The starting design was a 90-residue helical minibinder aimed at the pyrimidine 5'-nucleotidase YjjG from Anaerostipes. All structures and binding effects described here came from computation, not from measurement.

Target sequence: MAILFDVDDTLYDVSIPFCSACDKVFKEKYSIPSIDLFLAGRIHDIPVVDRIRKAFSKFGIQITESEVMEFHEVYRGEQTKITLTEGMKNVLEFCRQEGIFTGIITNGFSRAQWNKVKSLHLEEWIPRSHIIVSGDEGVRKPDPGIFKLAEQRFGLDMKDTWFIGDTYATDICGAIAAGWKSIWLNRRQDILPDGKTSPDYTVSDEEGLLNILLSK

Starting binder sequence: MQAFIASLLAFAAMQAERGGKDPTPEQQRIARRLKRQFKREMEKLQREKERTLRRLRREGGGDPAAIAAAKEAFRKQFSEAITIFYNVVP

Here is the predicted structure of the unmutated complex.
Amino acid sequence: MAILFDVDDTLYDVSIPFCSACDKVFKEKYSIPSIDLFLAGRIHDIPVVDRIRKAFSKFGIQITESEVMEFHEVYRGEQTKITLTEGMKNVLEFCRQEGIFTGIITNGFSRAQWNKVKSLHLEEWIPRSHIIVSGDEGVRKPDPGIFKLAEQRFGLDMKDTWFIGDTYATDICGAIAAGWKSIWLNRRQDILPDGKTSPDYTVSDEEGLLNILLSK
Amino acid sequence: MQAFIASLLAFAAMQAERGGKDPTPEQQRIARRLKRQFKREMEKLQREKERTLRRLRREGGGDPAAIAAAKEAFRKQFSEAITIFYNVVP
Repeated sequence: MAILFDVDDTLYDVSIPFCSACDKVFKEKYSIPSIDLFLAGRIHDIPVVDRIRKAFSKFGIQITESEVMEFHEVYRGEQTKITLTEGMKNVLEFCRQEGIFTGIITNGFSRAQWNKVKSLHLEEWIPRSHIIVSGDEGVRKPDPGIFKLAEQRFGLDMKDTWFIGDTYATDICGAIAAGWKSIWLNRRQDILPDGKTSPDYTVSDEEGLLNILLSK
Repeated sequence: MQAFIASLLAFAAMQAERGGKDPTPEQQRIARRLKRQFKREMEKLQREKERTLRRLRREGGGDPAAIAAAKEAFRKQFSEAITIFYNVVP
């Protein structure tokens, strides 16, 4: 049994650094709660710079390029402070104690994603050699090629390999296309699009995830 | 701007070759140069945007569709540069 994870919004809560940056940059200028900005801008597969613009646009506000640059600079600083969720720390500790193979497949630029690995102290549970960053490999989720790369590199049996991620369009689609098993950590209550293949499991939180792993 | 984006992506490729290792002294020097260049490129792009919008407002009575198209084109250029810079340069 092997389990591979996404990083962003799977191992840590992406709203925390986002909302902290919003509070620091916008709170005194605008009366919009930072969580409302996060939710309004939560659009998959677009850059954070476009998410913050779209969030403000939904409230009838056009922020300046100076404000966007200030937000991004502060946001980058807040990302150095990310921590594993307590639930995910428990999941990773369970996997370590049971001797379950664990790894990572994460989309992003090399430096950005390796900085997150460092900030989360992931190497305490998941060796660096088990971590695949799309920016290092030149291929990204949902392309099954990055899953097959992991399969070959680690000698995985696809019939007993699980991918756990929060994003259906990349994580779950990619895992299904590669013939892997999948658990959708759907903590944000995203809707499965009509006609799309269901993951093997859908859970709303890490407790549900741990219960599945315990029931093996 | 295109030349600057190419420089950022070349730097990203250098980082990818190291696979998460700490930056070399040369990479640190390049990062400092790219930081200065980013500031200059953003200032130039802002001035270009202001000149373009001023021209369009003066010409043809300020056609709203032309102004909107120019704003969107500049927004895309800013978005691309900001995204790559902040994900690549420490």

The binder made most of its contacts through helix 3. There, Arg75 formed a salt bridge with the target's Asp50, and Ser79 hydrogen-bonded to the same residue. Binder Ile82 lay against target Val49, Met69 and His72, and binder Tyr86 against target His72, Glu73 and Arg76.

The target's loop residue Phe109 was surrounded by binder Ile84, Asn87 and Val88, together with Ala12 from helix 1. That helix also set Gln15 against target Arg111, while helix 2 brought Phe38 and Met42 onto target Met69. Each trial mutated the binder and was compared with the incumbent, the best design up to that point.

## Trial 1: Asn87Asp

Asn87Asp, near the end of helix 3, performed on a par with the incumbent in silico. Like asparagine, aspartate rested on target Phe109 and Ala112, and it added a salt bridge to Arg76 and a backbone-to-backbone hydrogen bond with Ala112.

Elsewhere, binder Leu9 and Tyr86 gained contacts, but Met42, Ile82 and Thr83 lost their packing on target Met69, Val49 and Pro47, respectively. Gains and losses may have cancelled, and Asn87 stayed.

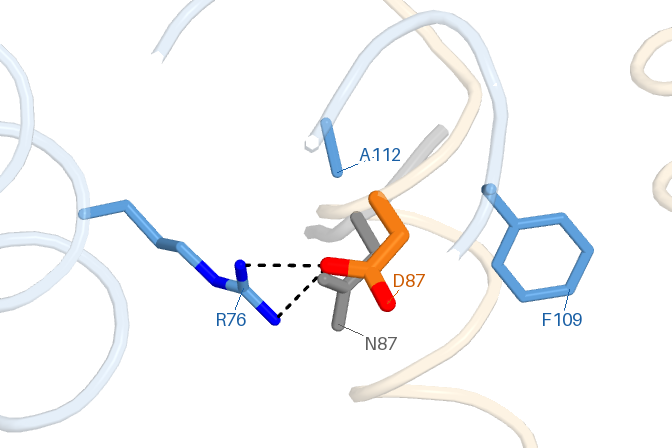
Asn87Asp beside target Arg76, Phe109 and Ala112, with the old side chain in gray, the new one in orange and target residues in blue. Throughout, dashed lines are the polar contacts of just the one model drawn; the text follows the consensus of the predictions, so the two can differ.

## Trial 2: Gln27Glu

With Gln27Glu in helix 2, the design outperformed the incumbent in silico and replaced it. Neither side chain kept a steady contact with the target, so the interface did not explain the gain. The added negative charge may have suited the binder's own arginine-rich helix.

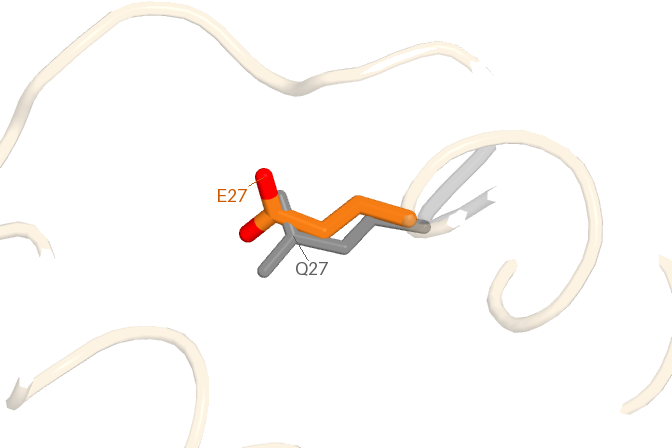
Gln27Glu, with no target residue near enough to be drawn.

## Trial 3: Ala12Lys

Ala12Lys, in helix 1, underperformed in silico by a wide margin and was discarded. Alanine had rested its methyl group on target Phe109, whereas the lysine variant could not be placed on the target with confidence. A long, charged side chain probably fitted poorly into this close, nonpolar contact.

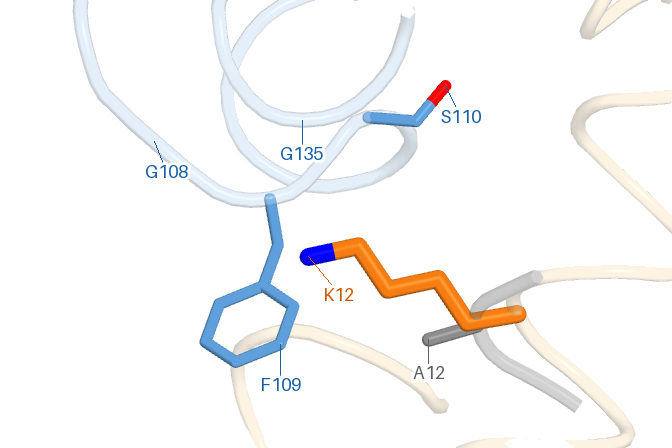
Ala12Lys laid onto the earlier design's pose, near target Gly108, Phe109, Ser110 and Gly135.

## Trial 4: Asn87Leu

Asn87Leu greatly underperformed the incumbent in silico and was dropped. The binder adopted a different pose, in which leucine had no lasting target contact in place of asparagine's packing on Phe109 and Ala112. Leucine might seem a natural partner for an aromatic ring, but this position appeared to need a small polar group.

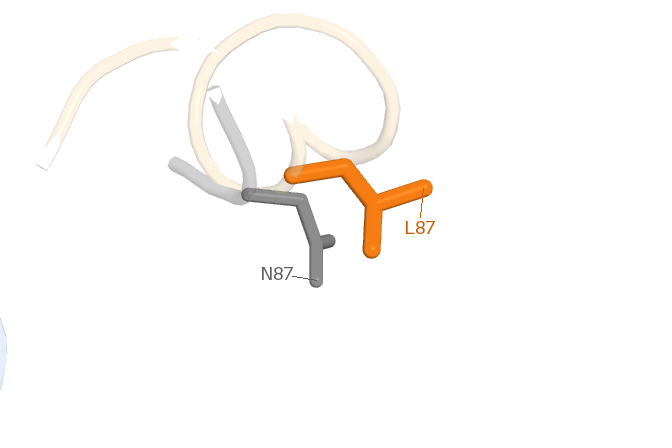
Asn87Leu, with the old binder laid onto the new pose and no target residue close enough to draw.

## Trial 5: Gln15Arg

The helix 1 mutation Gln15Arg underperformed severely in silico and was not kept. In the incumbent, glutamine only grazed target Ser110 and Arg111, and with arginine no reliable pose emerged. Repulsion between the new positive charge and target Arg111 was a plausible cause.

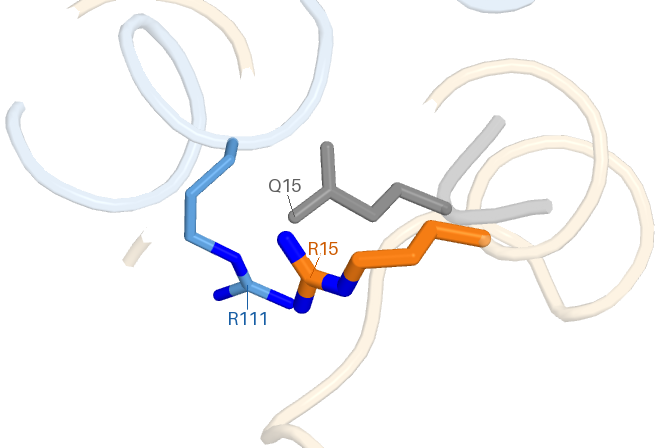
Gln15Arg laid onto the earlier design's pose, beside target Arg111.

## Trial 6: Glu43Arg

Glu43Arg, a charge reversal in helix 2, also underperformed heavily in silico and was rejected. Glutamate had made no persistent contact with the target, yet the variant's placement became uncertain. The contacts offered no explanation, though the reversal may have disturbed interactions within the binder.

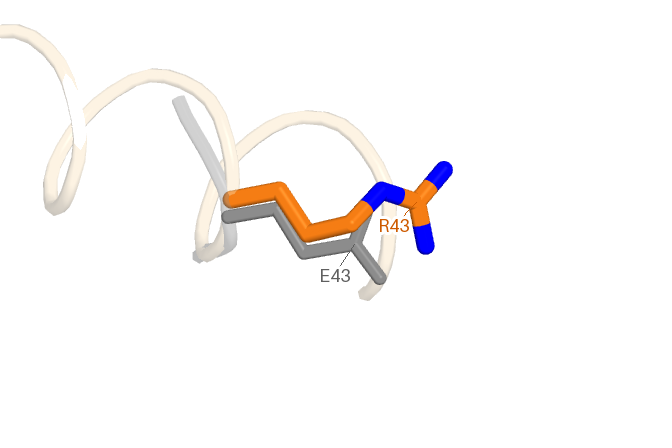
Glu43Arg, with no target residue within drawing range.

## Trial 7: Ala12Val

The design carrying Ala12Val underperformed in silico, so alanine remained. Valine still packed against target Phe109, and binder Pro90 gained a contact with target Arg111. Since valine is uncharged, the result suggested that bulk itself was unwelcome here. Its branched side chain also suits a helix less well than alanine's.

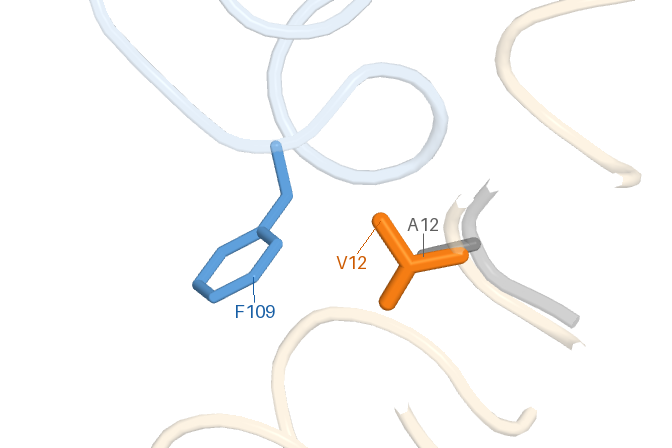
Ala12Val next to target Phe109.

## Trial 8: Asn87Gln

Asn87Gln underperformed sharply in silico and was set aside. Asparagine had fitted against target Phe109 and Ala112, but the glutamine variant had no dependable pose. Glutamine carries the same amide on a chain one carbon longer, so polarity alone seemed insufficient and length probably mattered too.

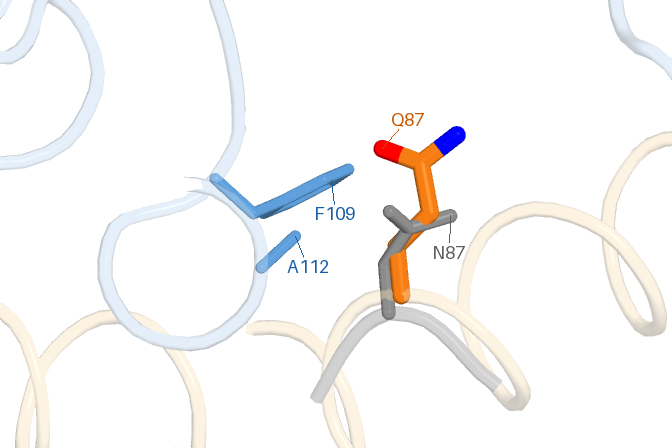
Asn87Gln near target Phe109 and Ala112.

## Trial 9: Glu17Lys

Glu17Lys, in helix 1, outperformed the incumbent in silico and was carried forward alongside Gln27Glu. Neither glutamate nor lysine touched the target consistently, leaving the gain unexplained by contacts. Charge interactions within the binder, or longer-range ones with the target, may have contributed.

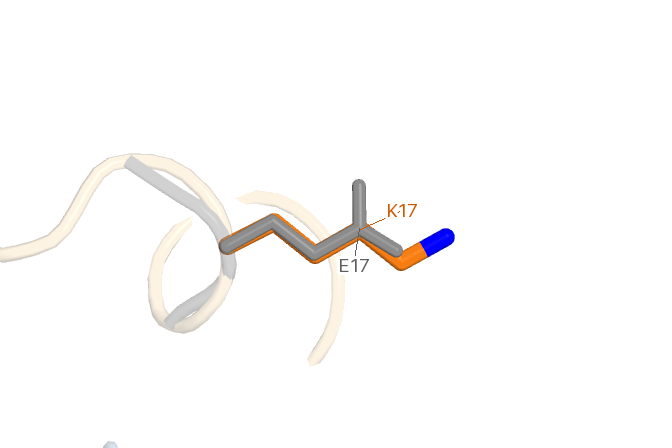
Glu17Lys, with no target residue lying close enough to show.

## Trial 10: Ser79Ala

In silico, Ser79Ala in helix 3 came out about level with the incumbent and was not adopted. Serine's hydrogen bond to target Asp50 disappeared, and alanine only brushed Val49 and Asp50. That bond therefore seemed dispensable, perhaps because binder Arg75 also engaged Asp50.

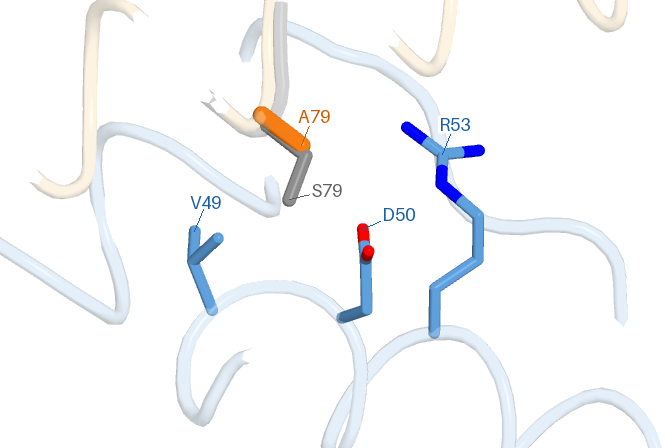
Ser79Ala near target Val49, Asp50 and Arg53.

## Trial 11: Asn87Leu

Asn87Leu, now tried on the incumbent containing Lys17, again underperformed greatly in silico and was discarded. The pose changed, and leucine held no steady contact where asparagine had met target Phe109 and Ala112. The repeat strengthened the inference that this site disfavored a larger, nonpolar residue.

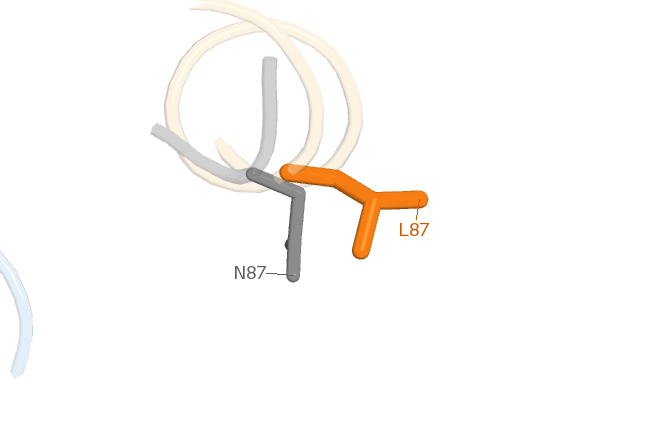
Asn87Leu, with the old binder laid onto the new pose and no target residue near enough to appear.

## Trial 12: Asn87Asp

Retried on the same incumbent, Asn87Asp roughly matched it in silico, and asparagine was retained. Aspartate again kept the packing on target Phe109 and Ala112, adding the Arg76 salt bridge and the backbone hydrogen bond with Ala112.

Binder Leu9, Tyr86 and Pro90 gained contacts, while Lys21, Met42 and Phe78 lost theirs with target Arg111, Met69 and Glu65, respectively. Aspartate shares asparagine's size and shape, which probably explained why it was tolerated. Its salt bridge brought no net predicted benefit.

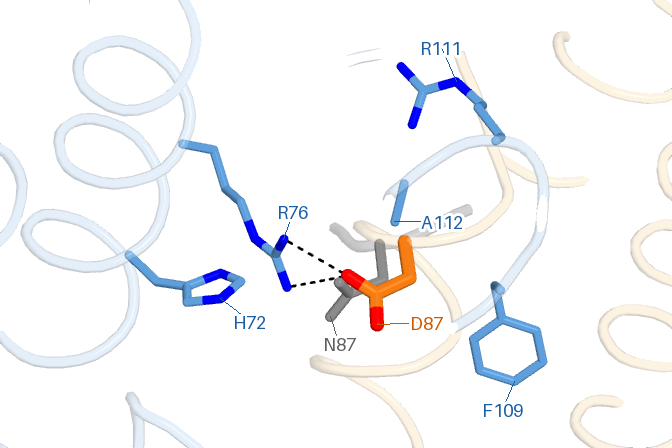
Asn87Asp among target His72, Arg76, Phe109, Arg111 and Ala112.

## Trial 13: Tyr86Phe

Tyr86Phe, in helix 3, outperformed the incumbent in silico and took its place. Phenylalanine kept tyrosine's packing on target His72, Glu73 and Arg76, as well as the backbone hydrogen bond to Arg76. The hydroxyl had formed no steady hydrogen bond to the target in the incumbent, so removing it may have spared the cost of stripping water from a polar group.

Elsewhere, binder Gly19 gained a backbone hydrogen bond to target Arg128, and Pro90 gained packing on Arg111. Binder Lys21 lost its backbone bond to Arg111, and Ile82 its contact with Val49.

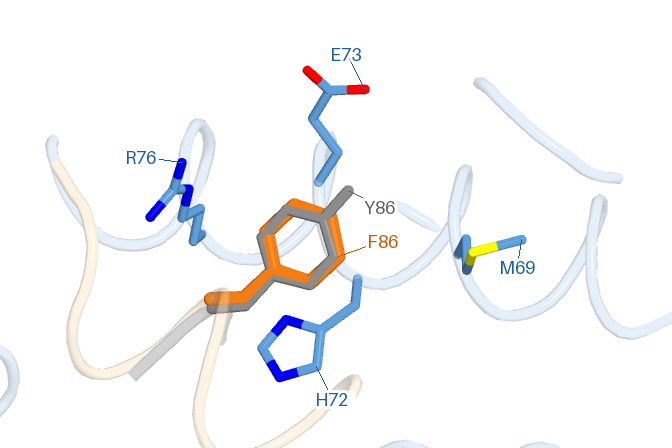
Tyr86Phe beside target Met69, His72, Glu73 and Arg76.

## Trial 14: Leu9Phe

Leu9Phe, in helix 1, left performance in silico essentially unchanged, and leucine stayed. Both side chains made only glancing contact with target Phe109. The position was probably too peripheral for an aromatic ring to add useful packing.

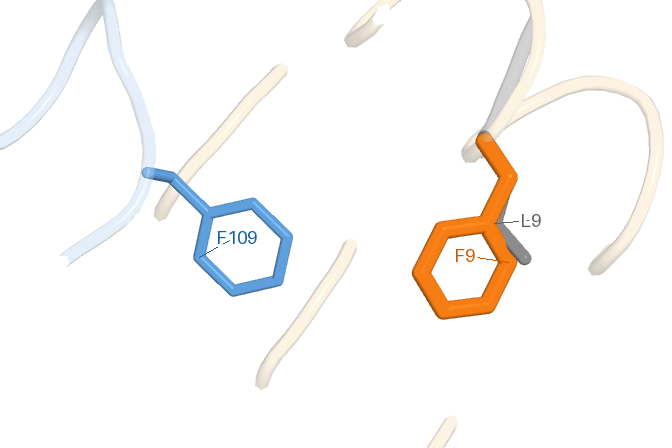
Leu9Phe near target Phe109.

## Trial 15: Ala12Phe

With Ala12Phe, the design underperformed in silico by a large margin and was rejected. Alanine only skimmed target Phe109 in this incumbent, whereas phenylalanine packed on both Phe109 and Gly135. Binder Pro23 gained a contact with target Arg111 while Gln15 lost one, suggesting that the ring had displaced helix 1. As with lysine and valine, extra volume at this position appeared costly.

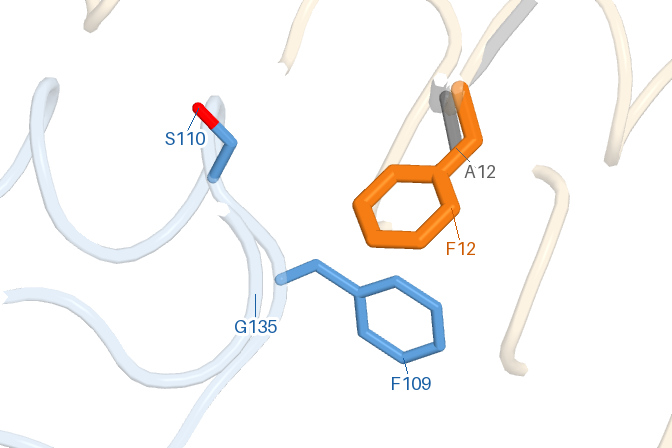
Ala12Phe near target Phe109, Ser110 and Gly135.

## The best design and the target's preferences

The best design combined Glu17Lys, Gln27Glu and Tyr86Phe. It far outperformed the starting design in silico, and its interface was predicted with confidence.

Final binder sequence: MQAFIASLLAFAAMQAKRGGKDPTPEEQRIARRLKRQFKREMEKLQREKERTLRRLRREGGGDPAAIAAAKEAFRKQFSEAITIFFNVVP

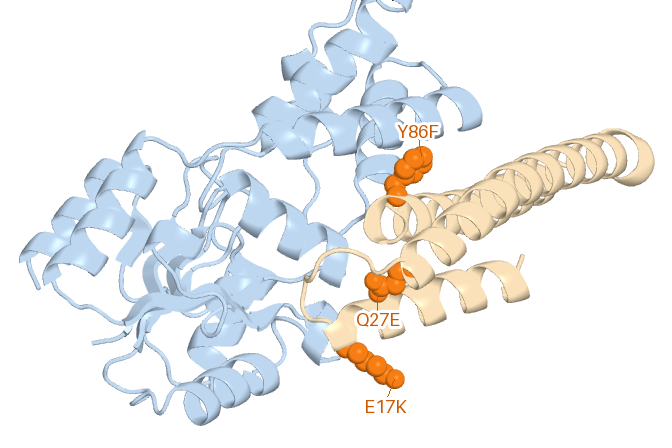
The whole final complex, with the target in pale blue, the binder in pale orange and the side chains that differ from the start as orange spheres.

The predictions favored an interface carried by binder helix 3. An aromatic ring at position 86 suited target His72, Glu73 and Arg76, with phenylalanine preferred to tyrosine. Position 87 called for a short polar side chain, asparagine or aspartate, and position 12 did best with alanine beside target Phe109. Positions 9 and 79 each tolerated the one substitution tried.

Other modelled contacts were never tested by mutation. Nonpolar binder residues Phe38, Met42 and Ile82 covered target Met69, Ile84 and Val88 met Phe109, and binder Arg75 paired with Asp50.

Away from the interface, the predictions favored Lys17 and Glu27 in the binder and disfavored arginine in place of Glu43. At the interface, they argued against enlarging binder Ala12, putting leucine or glutamine at position 87, and placing arginine at position 15 next to the target's Arg111.